# Recognizing a cupin surface with a nanobody

A protein surface that mixes nonpolar side chains, charges and exposed backbone poses a chemical problem: a binder must fit its shape while compensating the polar groups from which it displaces water. Here the surface belongs to a cupin type-2 domain-containing protein from Haloferax sulfurifontis, and the binder is a nanobody of 123 residues.

Target sequence: MVEHAALADLPPVMHASVFETDRPKTVRLRLEAGDEVPAHSHPGFDIVFHVVDGRMELTLDGETHEVAAGELMRFGGDRDISPRAPVDCSAVLVFAPTADD

Starting nanobody: QVQLVESGGGLVQAGGSLRLSCTASGRTSLLSVMAWFRQAPGKERDRVSAIDYSERSIWYHDSVKGRFTISRDNAKNTVYLQMNSLKPEDTAVYYCAATPWPDIDLPDQYHYWGQGTQVTVSS

Folding the sequences together gives this model.
Amino acid sequence: MVEHAALADLPPVMHASVFETDRPKTVRLRLEAGDEVPAHSHPGFDIVFHVVDGRMELTLDGETHEVAAGELMRFGGDRDISPRAPVDCSAVLVFAPTADD
Amino acid sequence: QVQLVESGGGLVQAGGSLRLSCTASGRTSLLSVMAWFRQAPGKERDRVSAIDYSERSIWYHDSVKGRFTISRDNAKNTVYLQMNSLKPEDTAVYYCAATPWPDIDLPDQYHYWGQGTQVTVSS
Repeated sequence: MVEHAALADLPPVMHASVFETDRPKTVRLRLEAGDEVPAHSHPGFDIVFHVVDGRMELTLDGETHEVAAGELMRFGGDRDISPRAPVDCSAVLVFAPTADD
Repeated sequence: QVQLVESGGGLVQAGGSLRLSCTASGRTSLLSVMAWFRQAPGKERDRVSAIDYSERSIWYHDSVKGRFTISRDNAKNTVYLQMNSLKPEDTAVYYCAATPWPDIDLPDQYHYWGQGTQVTVSS
């Protein structure tokens, strides 16, 4: 099955599922300036974090990375993850299941 | 950031109906999934029903399927639980909860909670 989505059509919520399938799970994160997502984790997944608009400050295990529009990061979901918005911003996150170790 | 206020609890006879409401205020973009939980005395708090923002994903606990209906009015930032055919076993404090996460299948990631409203079903 092929799905097609426009980010502009997604619900006006901070985290919106982009597709109905969870293979891969794809989420649009939208933050307003001053927003912070409390630290959380996604065990069992690796995450591709693609900032589409604005810029974000992404804290992973207490270390902060700035990610601007057009930039991507990839990291393991077993970390403590806390995005923060210095400006209005959005990102697309893709969740890839980790292989068994 | 988000405050959730429940209403509509009370005492009702078995077989009766009650409608719970929960109105959210503050940062409503944080309300991707809204849910009802309940906790009876001496028991763990259990999820009763959940609904996502689009109203396309809805979950019910098996013990309430066919009797309870969840709905939401996004314009009013309100979630409802219509409870029909009530049984004494439905007696509990009912809590409204919300999460910014879109996955309805993640019952342990609710960040925002109301204070609860008592529902008592007499035999």

All structures and binding outcomes here are computed predictions, not measurements. Residues are numbered sequentially along each chain, without an antibody numbering scheme. Each step modifies the baseline, the best design so far, and is compared with it.

## Position 32 and the binding loops

Step 1 changes the binder's Ser32 to Leu in CDR1, the first of three binding loops. The starting design has no reliable placement on the target, so the serine has no assignable contacts. The variant ranks worse and is dropped. It also lacks a dependable pose, leaving no contacts to explain the result.

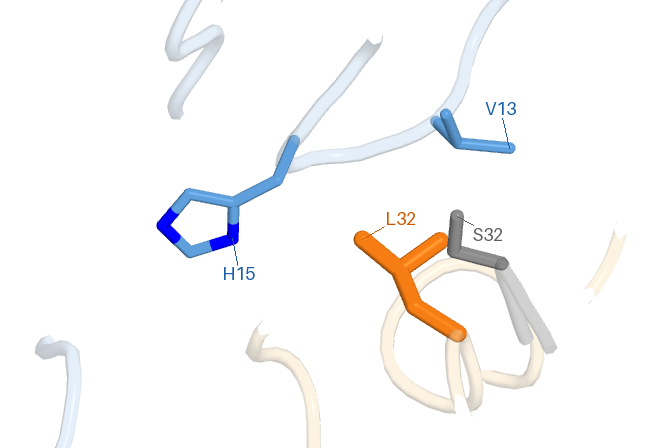
Ser32 to Leu near target Val13 and His15, with the old side chain gray, the new one orange and target residues blue. Dashes in these pictures mark polar contacts in a single prediction; the description keeps to bonds found in a majority of the models.

Step 2 combines Ser32 to Val, Ser54 to Thr in CDR2 and Pro102 to His in CDR3, again with no earlier contacts to go on. This design ranks better and becomes the baseline. A pose emerges in which Val32 rests against target Val13 and His15, while His102 meets target His15, Lys25 and Val27. Thr54 makes no consistent contact. The new packing may help seat the binder, but this step cannot apportion credit.

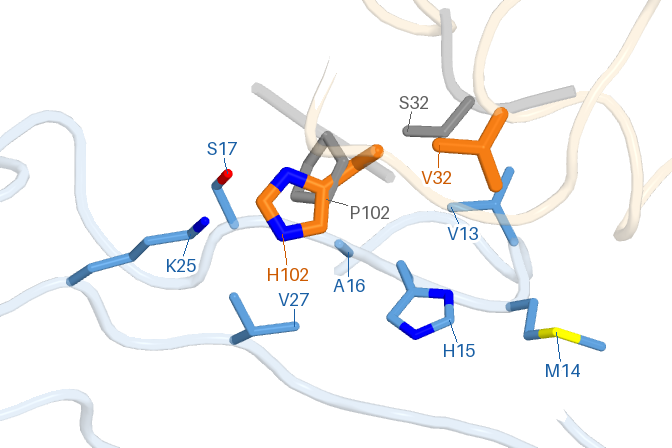
Pro102 to His and Ser32 to Val, with target Val13, His15, Lys25 and Val27.

## CDR1 and CDR2 around target Val13 and Met14

Step 3 changes Ser29 to Tyr and Leu30 to Arg. Ser29 touches target Val13 and shares a backbone hydrogen bond with target Met14, against which Leu30 packs. The pair ranks better, and both replacements are kept.

Tyr29 preserves the backbone bond and spreads across target Val13, Met14, Arg30, Leu31 and Glu32, hydrogen bonding to Asp35 and the Glu32 backbone. The binder's Arg30 still covers Met14 and adds a salt bridge to Asp35. Nearby, binder Arg27 gains contacts with target Ala33 and Asp35, while His102 leaves target His15. Both new side chains combine a nonpolar body with a polar tip, which plausibly suits a hydrophobic patch bordered by acids.

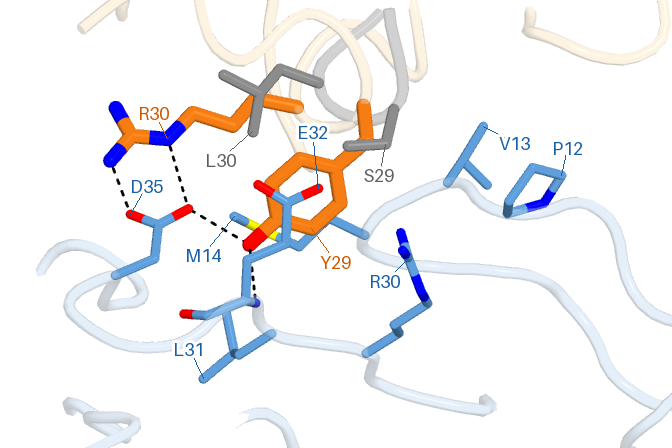
Ser29 to Tyr and Leu30 to Arg, with target Val13, Met14, Glu32 and Asp35.

Step 4 changes Tyr53 to Lys. The tyrosine lies against target Pro11, Val13 and Ala16 and hydrogen bonds to the Ser17 backbone. The result ranks far worse, so Tyr53 stays. The binder can no longer be placed with confidence, probably because a flexible, charged chain substitutes poorly for a ring on this nonpolar patch.

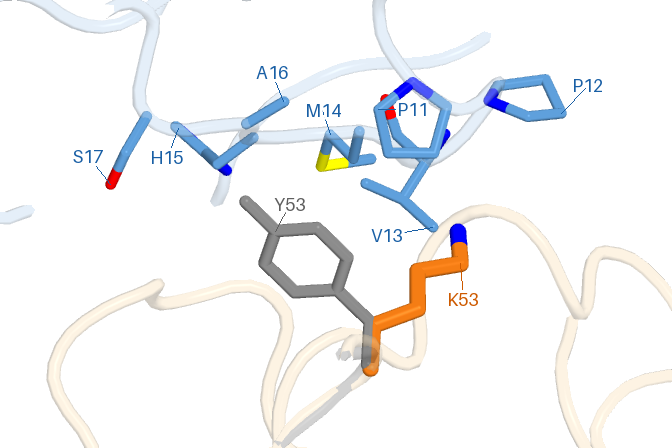
Tyr53 to Lys, overlaid on the earlier design's pose, with target Pro11, Val13, Ala16 and Ser17.

Step 5 returns Val32 to Ser, altering a side chain that touches target Val13. The reversion ranks worse and is discarded. Serine hydrogen bonds to the backbone of target His15, and binder His102 regains contact with that residue, but these gains apparently do not offset the lost packing. Since leucine also fares poorly in step 1, a compact nonpolar group seems to fit best.

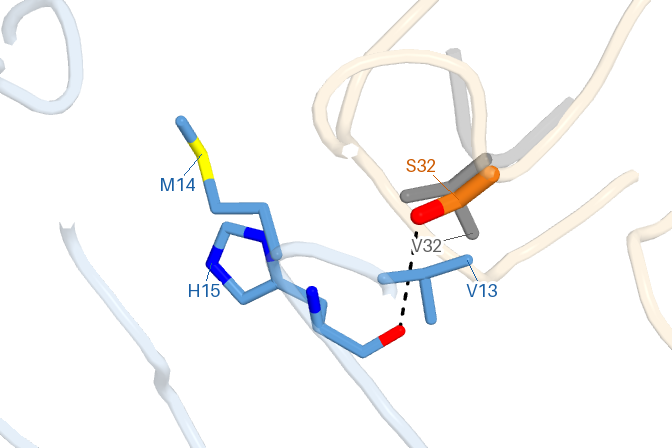
Val32 to Ser beside target Val13, Met14 and His15.

Step 6 makes three replacements: Tyr29 to Phe, Arg30 to Pro and His102 to Pro. The first two residues engage target Met14 and Asp35, and the histidine touches target Val27. Together they rank far worse, and none is retained. No reliable pose remains. Removing the hydroxyl and the positive charge near Asp35 is a possible cause, although the individual effects cannot be separated.

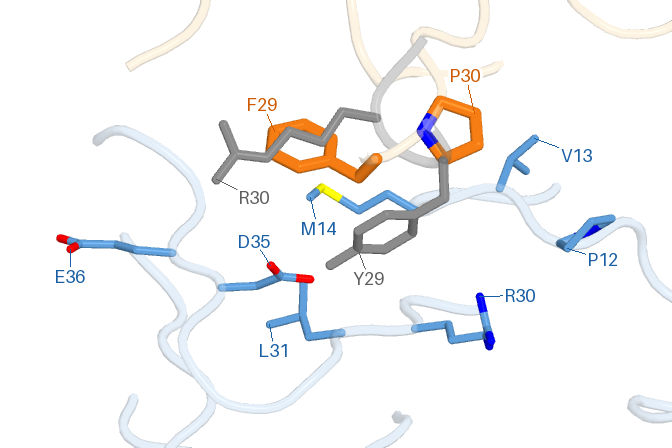
Tyr29 to Phe and Arg30 to Pro, with target Val13, Met14 and Asp35.

## CDR3 around target His15

Step 7 changes Pro100 to Ser. The proline contacts target Met14, and its backbone hydrogen bonds to target His15. Serine ranks better and enters the baseline. Both contacts persist, while neighboring Trp101 trades target Val37 and His40 for His42 and Phe95, and His102 returns to His15. Releasing proline's backbone constraint may let the loop settle more favorably.

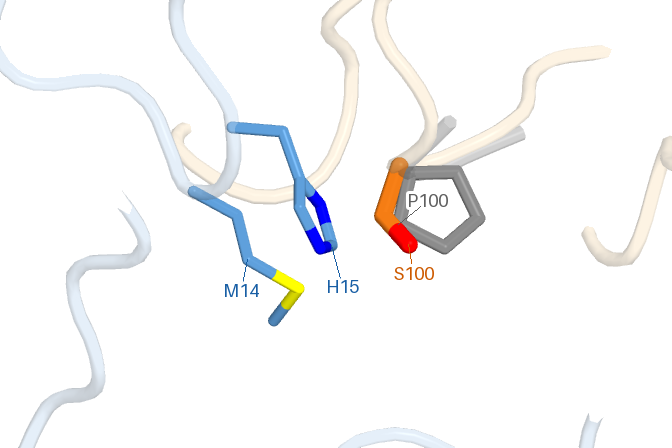
Pro100 to Ser beside target Met14 and His15.

Step 8 changes His102 to Pro alone. In this baseline the histidine touches target His15, Ser17 and Val27, with a hydrogen bond to Ser17. The design ranks far better, so the starting residue is restored. Proline contacts only His15, but binder Tyr53 gains target Pro12, and Trp101 exchanges target Phe95 for His40. The ring may hold the loop in a useful shape, which could matter more than direct contacts. The same replacement appears in step 6, a reminder that a combination says little about each member.

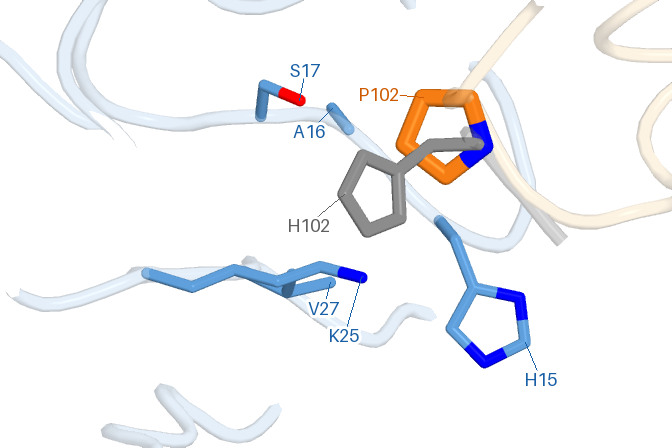
His102 to Pro, with target His15, Ser17 and Val27.

## The target's acidic loop and histidines

Step 9 combines Arg27 to Tyr, Ser100 to His and Trp101 to Tyr. Arg27 forms salt bridges with target Glu32 and Asp35, Ser100 meets target Met14 and His15, and Trp101 lies against target His15, His40 and His42. The combination ranks far worse and is set aside. Its placement is uncertain, perhaps because charge pairing and CDR3 packing are disturbed at once.

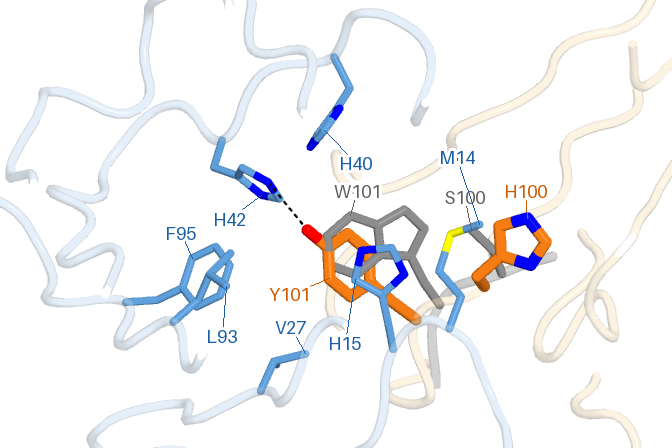
Trp101 to Tyr and Ser100 to His, with target Met14, His15, His40 and His42.

Step 10 changes the binder's Arg30 to Ser, where arginine covers target Met14 and pairs with Asp35. Serine ranks far worse, leaving the baseline intact. It still touches Met14, but the salt bridge disappears, as does the one between binder Arg27 and target Glu32. Tyr53 loses target Pro12, and Trp101 shifts from target His40 toward Val27 and Phe95. The charge pair may therefore help orient the whole binder.

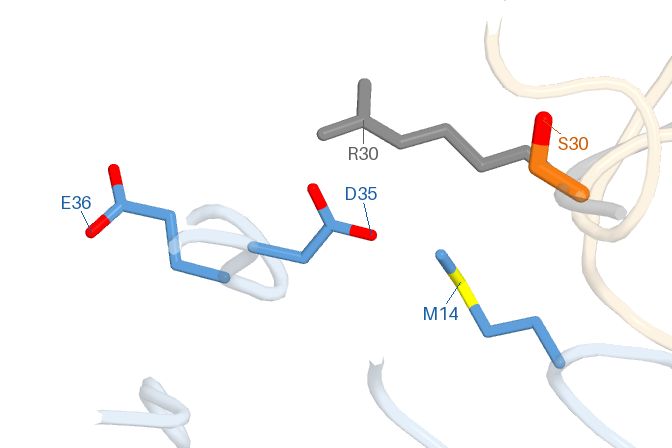
Arg30 to Ser, with target Met14, Asp35 and Glu36.

Step 11 joins Arg30 to Tyr, Thr54 to Ile and Trp101 to Leu. The arginine engages target Met14 and Asp35, the threonine only grazes target Pro11, and the tryptophan contacts the three target histidines. This variant ranks far worse and is dropped. It has no trustworthy pose. Losing both a salt bridge and a broad aromatic face could account for that, though no single replacement can be blamed.

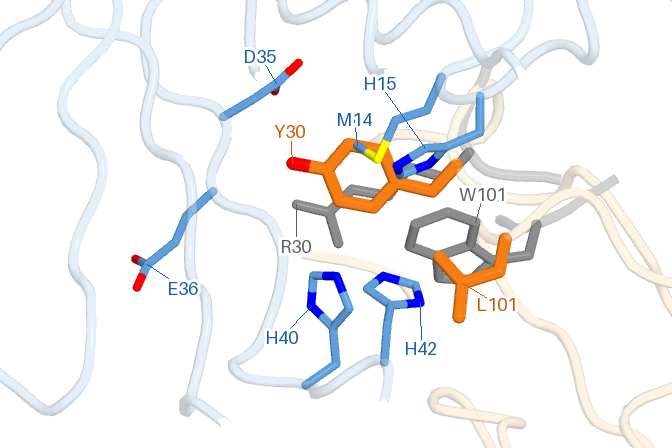
Trp101 to Leu and Arg30 to Tyr, with target Met14, His15, Asp35, His40 and His42.

## The flanks of binder Trp101

Step 12 changes Pro102 to Ala at the contact with target His15. Alanine ranks far worse, and proline stays. The His15 contact survives, so the contacts do not explain the difference. Proline's advantage over both histidine and alanine is consistent with a role in restraining the backbone.

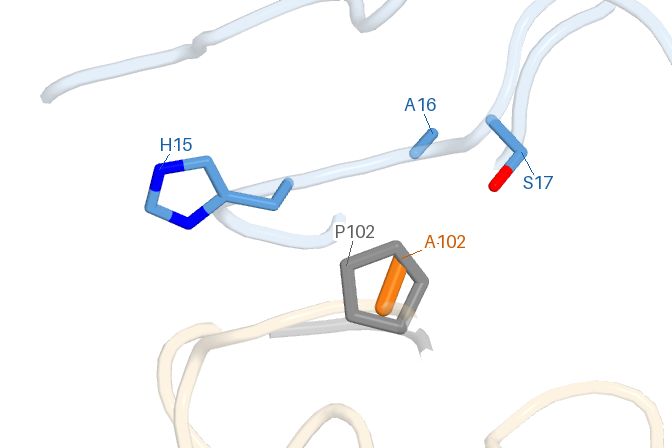
Pro102 to Ala beside target His15, Ala16 and Ser17.

Step 13 changes Ser100 to Leu, at a residue that touches target Met14 and bonds through its backbone to His15. The replacement ranks far worse and is rejected. Leucine keeps both interactions and adds target Pro38, while Trp101 picks up target Val37. Trp101 also touches Val37 when position 100 is proline, suggesting that both larger residues favor a less suitable loop arrangement.

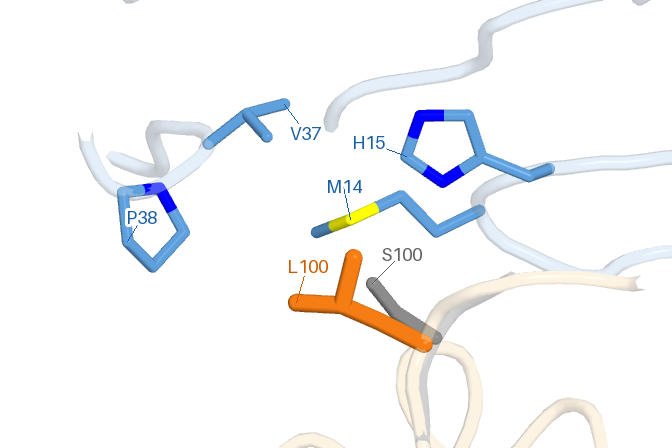
Ser100 to Leu, with target Met14, His15, Val37 and Pro38.

## CDR1 around target Asp35

Step 14 changes Tyr29 to Val. The tyrosine spans target Val13, Met14 and residues 30 to 32, with hydrogen bonds to Met14, Glu32 and Asp35. The design ranks far worse, so tyrosine remains. No convincing placement is found, and valine is probably too short to connect the two target segments, besides lacking a hydroxyl.

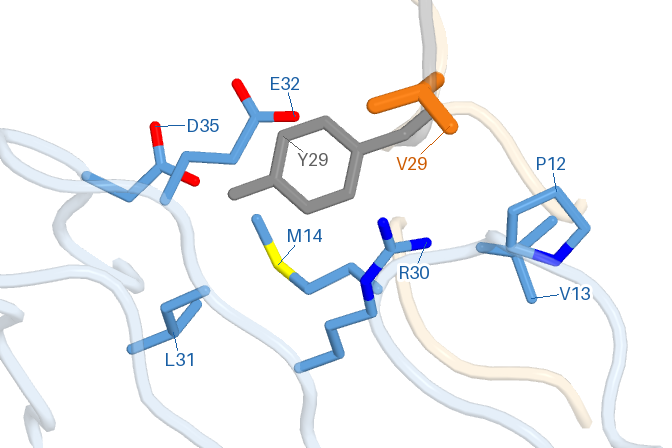
Tyr29 to Val, with target Val13, Met14, Arg30, Leu31, Glu32 and Asp35.

Step 15 returns the binder's Arg30 to Leu, at its contacts with target Met14 and Asp35. Against the baseline it ranks far worse and is not kept. Leucine preserves the Met14 packing but cannot pair with Asp35, which Arg27 also stops packing against. A new salt bridge from binder Asp103 to target Lys25 does not compensate. Together with step 10, this points to arginine's charge as the likely advantage.

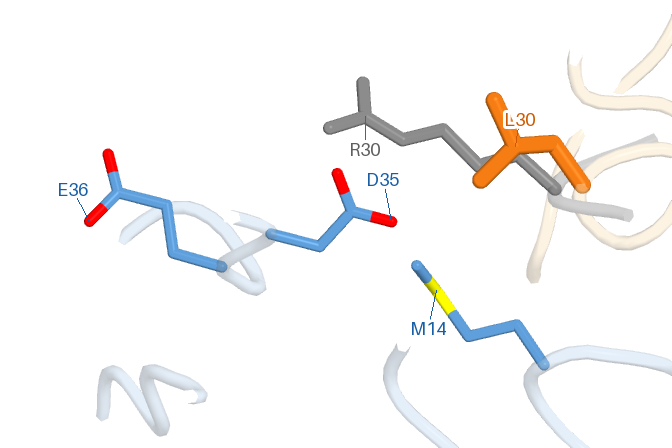
Arg30 to Leu, with target Met14, Asp35 and Glu36.

Step 16 changes Arg27 to His, where arginine bridges target Glu32 and Asp35. Histidine ranks far worse, and the baseline stands. It makes no lasting target contact, while Tyr29 loses target Arg30 and Tyr53 loses target Pro12, although Asp103 again pairs with target Lys25. Shorter and mostly neutral, histidine presumably cannot serve the two acids.

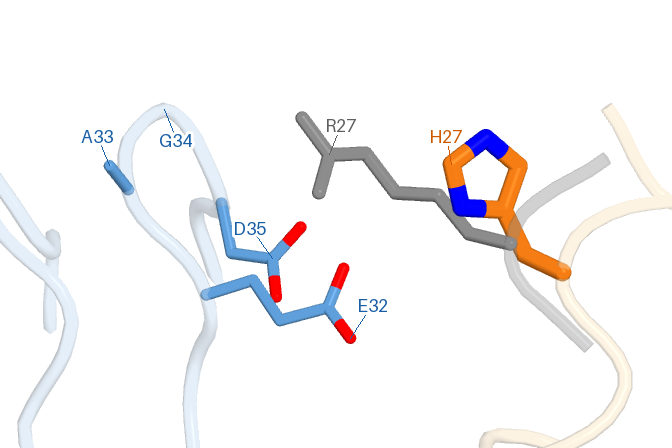
Arg27 to His, with target Glu32, Ala33, Gly34 and Asp35.

## The assembled interface

The best design comes from step 8. It ranks far better than the start and has a confidently predicted interface. It carries Ser29 to Tyr, Leu30 to Arg, Ser32 to Val, Ser54 to Thr and Pro100 to Ser.

Final nanobody: QVQLVESGGGLVQAGGSLRLSCTASGRTYRLVVMAWFRQAPGKERDRVSAIDYTERSIWYHDSVKGRFTISRDNAKNTVYLQMNSLKPEDTAVYYCAATSWPDIDLPDQYHYWGQGTQVTVSS

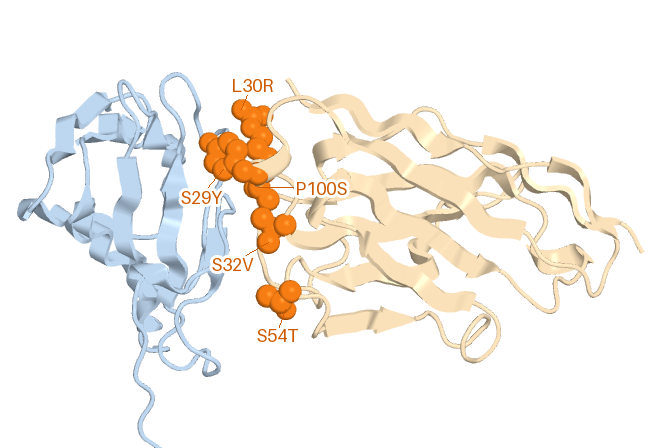
The final complex, with the target pale blue, the binder pale orange and side chains that differ from the start as orange spheres.

The predictions favor a CDR1 with long, positive side chains at 27 and 30 facing the target's acidic loop, and a tyrosine at 29 linking that loop to target Val13 and Met14. Compact Val32 and aromatic Tyr53 cover the nonpolar surface around target Val13. Thr54 has no demonstrated role.

In CDR3 they favor a small serine at 100 and a rigid proline at 102. Between them, Trp101 covers the target histidines, although it is never replaced alone. For predicted binding, the changes to avoid are removing either arginine's charge, shortening residue 29, putting lysine at 53, enlarging residue 100 and giving up the proline at 102, even when a replacement brings extra contacts.